Engineer: The target is a type II toxin-antitoxin system HicB family antitoxin from Chloroflexota: MNVDDYLQRPYTRILESDETGGWSARVLELEGCFSGGDTPDEANRNLSEAMSLWIEFQLEHGYEIPEPIDPATRWDEEDAPAARREAAPAA

The starting antibody Fv, numbered sequentially along each chain, is: VH: QVQLKESGPGLVAPSQSLSITCTVSGFKLNEFFFSWIRQPPGKGLEWLGVIITAPNSVYNSAFLSRLSISKDNSKSQVFLKMNSLQTDDTAIYYCVRQNLLYLDVWGAGTTVTVSS VL: DVLMTQTPLSLPVSLGDQASISCRSSQSLVSSSGILMLEWYLQKPGQSPQLLIYKASERASGVPDRFSGSGSGTDFTLKINRVEAEDLGLYYCFQSGKSPWTFGGGTKLEIK

This is the structural model for those sequences.
């Protein structure tokens, strides 16, 4: 599965306005994958670029990419993977 | 305000281990990656490794055998441990926030001197 | 490892001059998505480094427009149109395209 294949999968994007009138965007399932822009559209386009870099970096190092959370089941908080994220392994 | 503050031992004897704690404030730890970068006296910058938000770290191969990077999201802390220090490990050690791959906020650094 | 070669090592200038710093990589820094994975950092005397330029040509927030970056593939340039006293210090290029990530050797911008 290549970067473009992941970009087409149904990841959840979160867009929020900030106090300065700008916008931030992040991918729910991809911790640390975020962007910004002057408009929601700009922030979202920048997020696609951020996703490509995020995914490429993970694949380069042989790491698995988190699966999109199914919208029908994302309200089941006891199954949410964020609380199970591992600390970095010892070297 | 966004801050990263390194706290380390200052002086370490040769062959001993180094532990540095980076305490962050003004942002959520789990939204960013964190690199450790060092600068020997009068010399350039050297990337040591990065802790990413998938559960893994990536290390510069020159340090892979003796370097460990970890974090504790609940304490807003990032950690560096390096074993088997020698005098050429004397440097300023920086904790650096990464906006993806860009090193956008640097701590003030902590000086570590390796000497008997 | 990707070798990053900066020239010159020292660049003496007068205030108001144009300054130009070169960085060459031993491998292409173009990502699979076409993004140039080259950044520039400034370390002012007694301070930590700060990000100036990312993606070879994009200015970081708060960076004056007298700073500009350009380049392609393996050959990159940072230009400072009119050097001010606050611009003095050590400049580093940095590649984040291929692990391990590597810095150039640095260029010291100083008053002649």
């Amino acid at each position: 599965m290549n970067v473009d294949d992941y970009l087409q999968r149904p990841y959840t994007r979160i867009l929020e306005s900030d106090e300065t009138g700008g916008w931030s965007a992040r991918v729910l399932e991809l911790e640390g994958c975020f962007s910004g822009g002057d408009t929601p559209d700009e922030a979202n386009r920048n997020l696609s670029e951020a996703m490509s870099l995020w995914i490429e970096f993970q694949l380069e190092h042989g790491y698995e990419i988190p699966e999109p959370i199914d919208p029908a089941t994302r309200w089941d908080e006891e199954d949410a993977p964020a609380a199970r994220r591992e600390a970095a392994p010892a070297a | 305000q966004v801050q990263l503050k390194e706290s380390g031992p200052g002086l370490v004897a040769p062959s001993q281990s180094l532990s540095i704690t980076c305490t962050v404030s003004g942002f959520k730890l789990n939204e960013f990656f964190f690199s450790w970068i060092r600068q020997p006296p009068g010399k350039g910058l050297e990337w040591l490794g990065v802790i990413i938000t998938a559960p893994n770290s990536v290390y510069n191969s020159a340090f892979l055998s003796r370097l460990s990077i970890s974090k504790d999201n609940s304490k807003s802390q990032v950690f560096l441990k390096m074993n088997s220090l020698q005098t050429d490990d004397t440097a300023i050690y920086y904790c650096v926030r990464q906006n993806l791959l860009y090193l956008d906020v640097w701590g003030a650094g902590t000086t570590v001197t390796v000497s008997s | 490892d990707v070798l990053m070669t900066q020239t010159p090592l020292s660049l003496p200038v007068s205030l108001g001059d144009q300054a130009s710093i070169s960085c060459r990589s031993s491998q292409s820094l173009v990502s699979s998505s076409g993004i140039l994975m080259l950044e520039w950092y400034l370390q002012k005397p007694g301070q930590s480094p700060q990000l100036l330029i990312y993606k070879a040509s994009e200015r970081a927030s708060g960076v004056p427009d007298r700073f500009s970056g350009s380049g392609s593939g393996t050959d990159f340039t940072l230009k400072i149109n009119r050097v001010e006293a606050e611009d003095l210090g050590l400049y580093y290029c940095f590649q984040s395209g291929k692990s391990p990530w590597t810095f150039g050797g640095g260029t010291k911008l100083e008053i002649k």

Analyst: All structures and changes in binding here are predictions, not measurements.

Engineer: Is the first step, VH P55D in CDR-H2, an upgrade over the starting design?

Analyst: No, it's predicted to be a sideways move. Proline has no steady target contact, and aspartate only grazes target Y63. The pose shifts and VH I52 loses its packing against Y63. The start remains the parent.

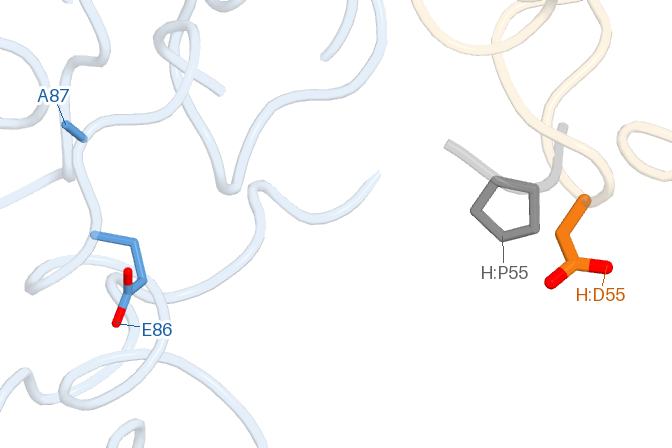
VH P55D with target E86 and A87, showing the old side chain in gray, the new in orange and target residues in blue. Throughout, dashed lines are the polar contacts of just the one model drawn; a bond that most other predictions lack is treated as absent in the text.

Engineer: Does VL S32L, in CDR-L1, damage the interface?

Analyst: No, it likely benefits binding. Leucine keeps the backbone hydrogen bond to target E56 and replaces serine's side-chain bond with packing. In the shifted pose, VL S33 hydrogen-bonds to E56, so the packing may come at little polar cost. This becomes the parent.

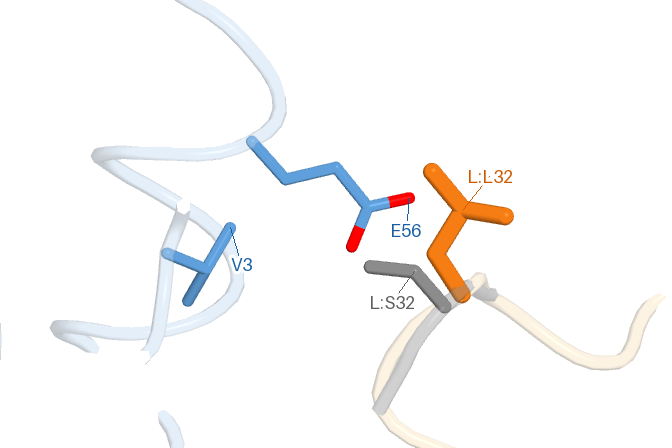
VL S32L with target V3 and E56.

Engineer: What's the expected outcome of VH N30R with VL L32V and Y54S?

Analyst: Likely much impaired relative to the parent. Arginine adds a backbone bond to target G32, valine keeps leucine's contacts, and the framework serine drops a faint contact with target N46. As the pose moves, VH E31 and N99 lose their bonds to the target backbone, which may contribute, but no swap is isolated.

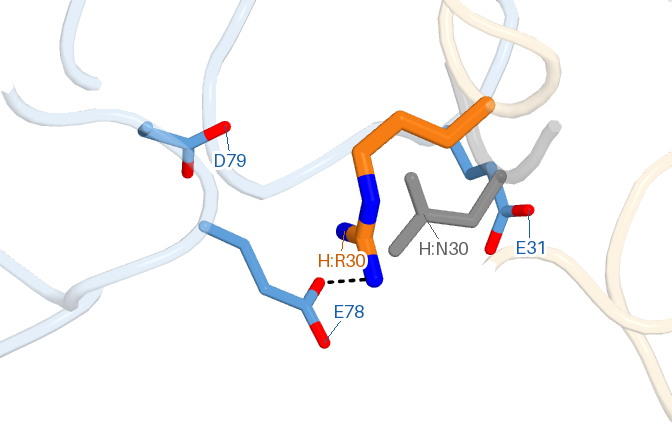
VH N30R with target E31, E78 and D79.

Engineer: Do VH T53H and L100F with VL L32F favor or disfavor binding?

Analyst: They strongly disfavor predicted binding. Histidine adds a hydrogen bond to target E31, VH F100 keeps leucine's partners, and VL F32 packs against target V3 instead of E56. Elsewhere, VH Y102 loses target F34. These contacts don't explain so large a drop.

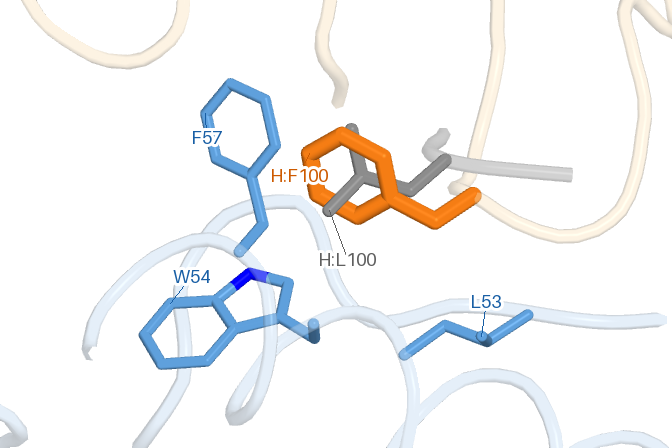
VH L100F with target L53, W54 and F57.

Engineer: I'm curious whether VH N30S, L101F and Y102E leave the target bound more firmly.

Analyst: No, less firmly, as modelled. Serine still meets target E31. In CDR-H3, phenylalanine trades target A50 for F57, while glutamate gives up tyrosine's packing with target F34. The pose changes and VH E31 loses its salt bridge to target R26. Either loss could matter.

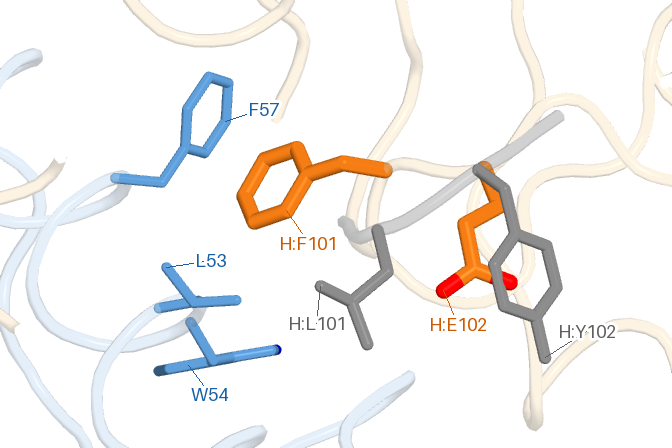
VH L101F and Y102E with target L53, W54 and F57, the old binder overlaid on the new pose.

Engineer: Are VH E31N, F33W and L100Q together an upgrade over the parent?

Analyst: Yes, a predicted upgrade. In CDR-H1, asparagine gives up bonds to target R26 and G32 and rests against F34, while the larger tryptophan spans target G32, W54 and F57. In CDR-H3, glutamine still lies against target L53 and W54 but also hydrogen-bonds to the G32 backbone, which leucine's side chain cannot do. The pose shifts, and VH N30 bonds to G32 too. The credit can't be divided, and all three swaps enter the parent.

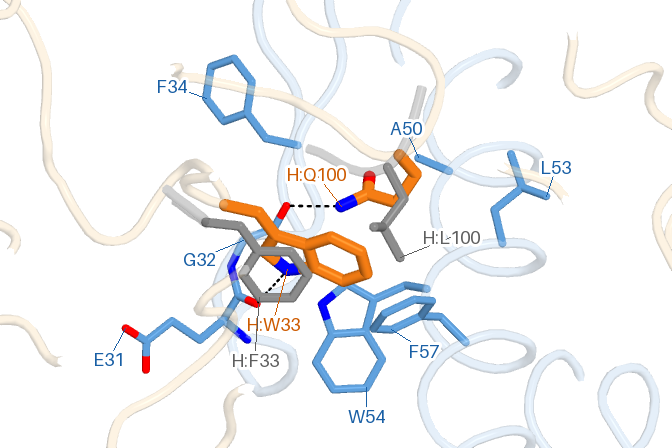
VH L100Q and F33W with target E31, G32, F34, A50, L53, W54 and F57.

Engineer: Can you tell whether VH S57A, Q100L and L101F harm the interface?

Analyst: Yes, binding likely suffers. Alanine keeps the backbone bond to target Y63, and phenylalanine trades target E49 for F57. Leucine forfeits glutamine's bond to target G32, and VH W33 slips off that residue, suggesting that the hold on this loop matters.

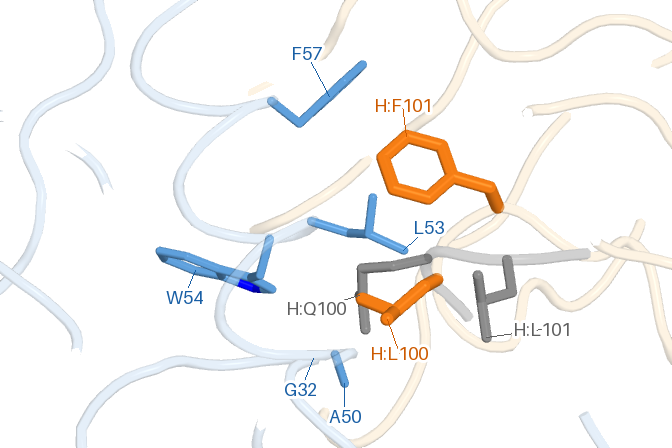
VH Q100L and L101F with target G32, A50, L53, W54 and F57, the old binder overlaid on the new pose.

Engineer: Report the expected outcome of VH T53I and V58Y, both in CDR-H2.

Analyst: Likely impaired relative to the parent. Isoleucine keeps target E31 and adds W54, while tyrosine meets target F57 and H61 as valine does. VH W33 even gains a bond to target G32, so the contacts leave the decline unexplained.

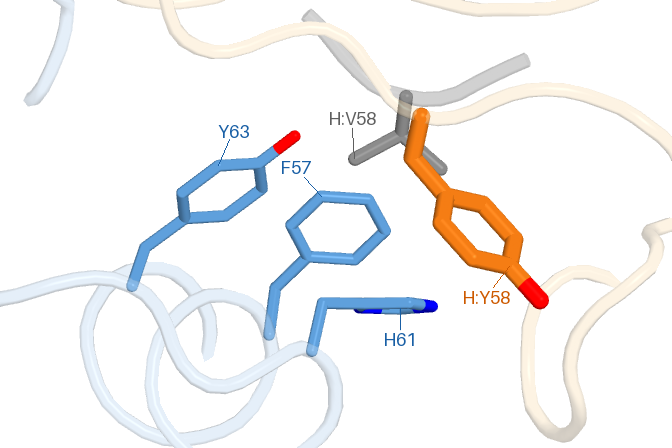
VH V58Y with target F57, H61 and Y63.

Engineer: Comment on whether VL M37Y with S99W favors or disfavors binding.

Analyst: The pair is predicted to disfavor it heavily. Tyrosine sits against target L53 as methionine does. In CDR-L3, tryptophan replaces hydrogen bonds to target E60 and H61 with packing against F57 and H61, and the pose moves. Bulk may be a poor substitute for those bonds, though either swap could be responsible.

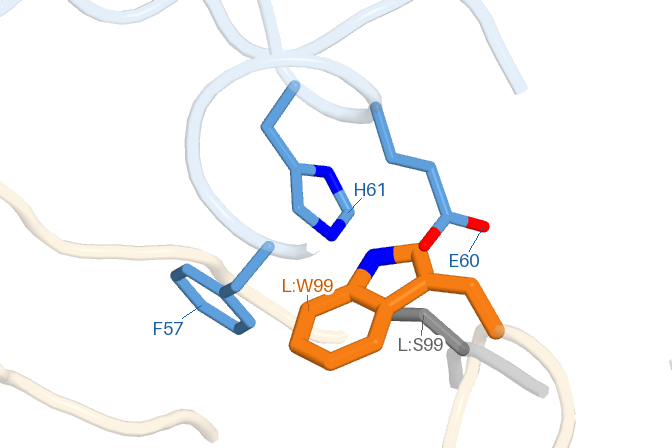
VL S99W with target F57, E60 and H61, the old binder overlaid on the new pose.

Engineer: Does VH Q100D hold the target more firmly than the parent does?

Analyst: No, far less firmly in the prediction. Aspartate loses the bond to target G32 and the packing against A50, L53 and W54, leaving only glancing contacts. It is probably too short, cannot donate glutamine's hydrogen bond, and brings charge to a largely hydrophobic patch.

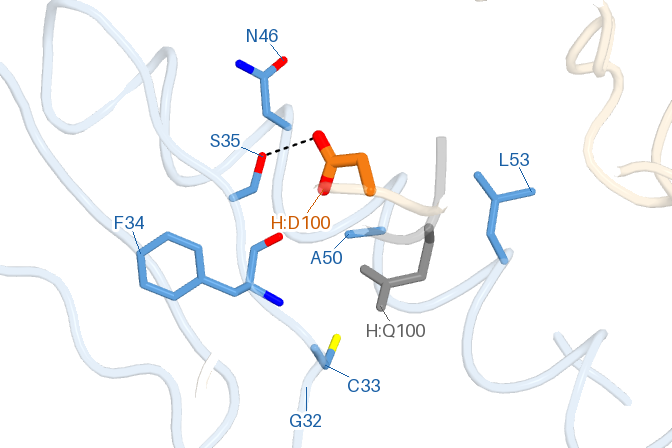
VH Q100D with target G32, C33, F34, S35, N46, A50 and L53.

Engineer: Is VH N31Y with V50I an upgrade?

Analyst: No, this step is computed as a sideways move. Tyrosine keeps target F34 and adds packing and a hydrogen bond with R26. In CDR-H2, isoleucine meets target F57 just as valine does. The extra contacts bring no evident net gain, so the parent stays.

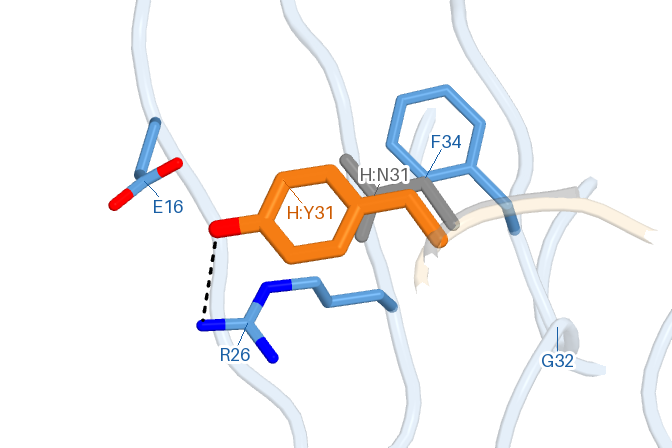
VH N31Y with target E16, R26, G32 and F34.

Engineer: Would VH N30H with VL L32N and K55H damage the interface?

Analyst: Yes, binding likely suffers badly. VH H30 keeps asparagine's contacts, and VL N32 bonds to target E56 through its side chain instead of its backbone. In CDR-L2, histidine loses lysine's salt bridge to target E49, and in the altered pose VH Q100 leaves target L53 and W54. Both losses are plausible causes.

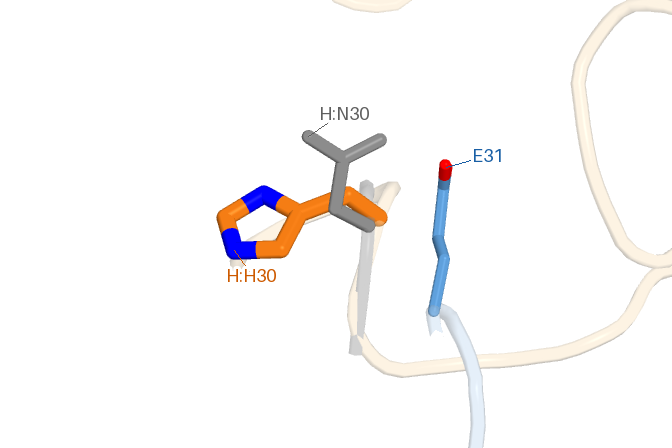
VH N30H with target E31.

Engineer: What outcome is expected for VH N31E with V58I?

Analyst: Likely severely impaired. Glutamate regains the salt bridge to target R26 and the backbone bond to G32, and isoleucine adds target Y63. But VH position 31 leaves target F34, VH N30 loses its G32 bond, and VH Q100 loses target A50. That rearrangement may outweigh the salt bridge, though isoleucine could share the blame.

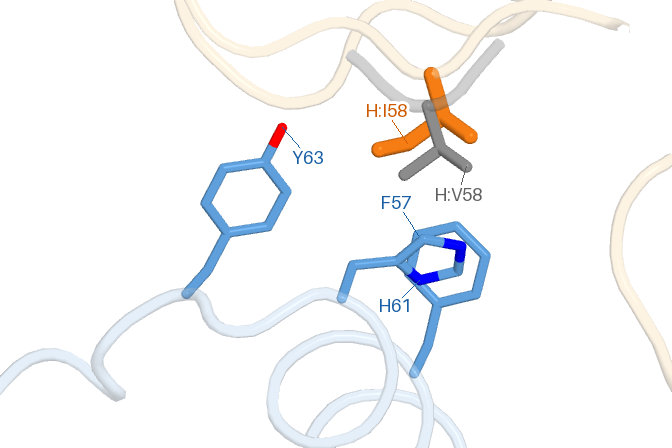
VH V58I with target F57, H61 and Y63.

Engineer: Does VL S31Y, in CDR-L1, favor or disfavor binding?

Analyst: Neither, by prediction. Serine only brushes target L53 and E56, whereas tyrosine packs against both. However, VL S33 loses its bonds to E56 and VL M37 loses L53, so gains and losses may cancel. The parent is unchanged.

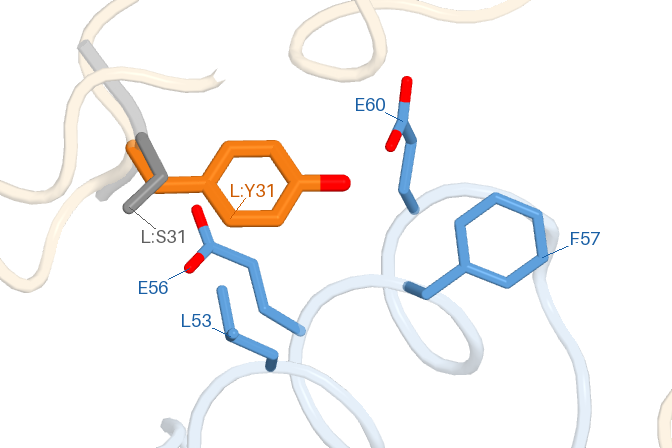
VL S31Y with target L53, E56, F57 and E60.

Engineer: I wonder whether VH I52P, S57A and Q100G give a firmer hold.

Analyst: No, a far weaker one is expected. Proline keeps target F57 but loses Y63, while alanine preserves the backbone bond to Y63. Glycine has no side chain to supply glutamine's packing or hydrogen bond. That echoes VH Q100D, though proline may also hurt.

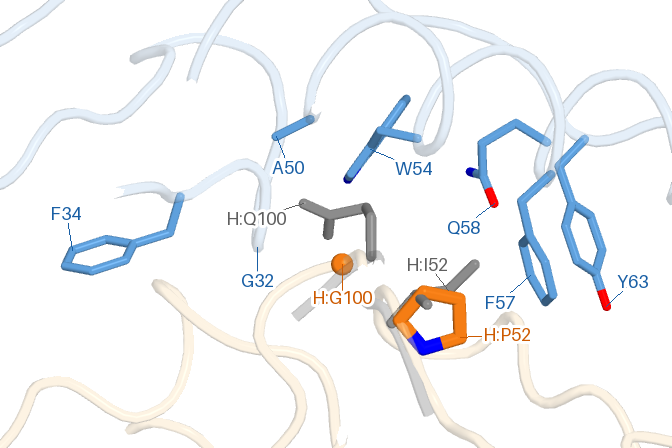
VH Q100G and I52P with target G32, F34, A50, W54, F57, Q58 and Y63.

Engineer: Is VH N30T with S57A an upgrade over the parent?

Analyst: Yes, it's a modelled upgrade, and both swaps are kept. Threonine retains the packing with target E31 and the backbone bond to G32, and alanine retains the backbone bond to target Y63. Elsewhere, VL K55 loses its packing against target E49. The contacts don't account for the gain.

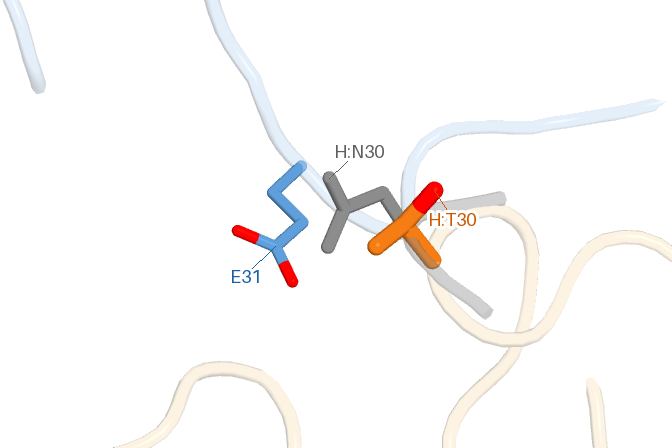
VH N30T with target E31.

Engineer: Which design is best overall?

Analyst: The one carrying VH N30T, E31N, F33W, S57A and L100Q with VL S32L. It has a confidently modelled interface and is predicted to bind far better than the start: VH: QVQLKESGPGLVAPSQSLSITCTVSGFKLTNFWFSWIRQPPGKGLEWLGVIITAPNAVYNSAFLSRLSISKDNSKSQVFLKMNSLQTDDTAIYYCVRQNQLYLDVWGAGTTVTVSS VL: DVLMTQTPLSLPVSLGDQASISCRSSQSLVSLSGILMLEWYLQKPGQSPQLLIYKASERASGVPDRFSGSGSGTDFTLKINRVEAEDLGLYYCFQSGKSPWTFGGGTKLEIK

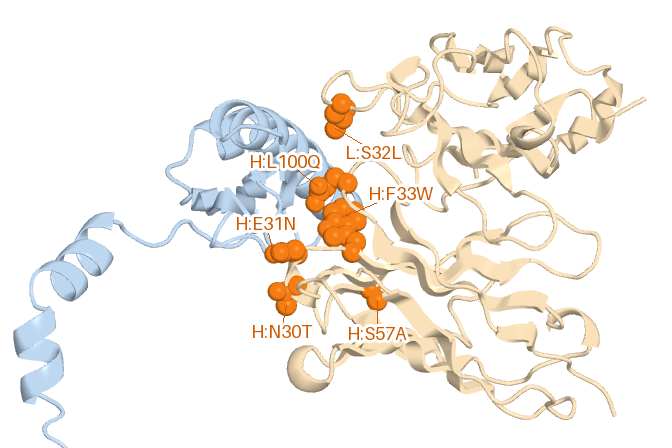
The final complex, with the target pale blue, the binder pale orange and side chains that differ from the start as orange spheres.

Engineer: What does this target want from a binder?

Analyst: The predictions favor hydrophobic cover for the target's helical L53, W54 and F57, supplied by VH W33, V50, I52, V58 and L101 and VL I35, M37 and W101. At VH 100 they favor glutamine, neutral and long enough to pack against the helix while bonding to the backbone of target G32. VH T30 and W33 also bond to G32, VH N31 and F32 cover target F34, and the small VH A57 reaches target Y63 through its backbone.

Around that core, they favor leucine at VL 32 against target E56, serines at VL 33 and 99 beside target E56 and H61, and lysine at VL 55 opposite target E49.

The clearest thing to avoid is aspartate at VH 100. Glycine there, phenylalanine at VH 100 or 101, larger residues at VH 53 or 58, and tryptophan at VL 99 also look unfavorable, though each appears only alongside other swaps.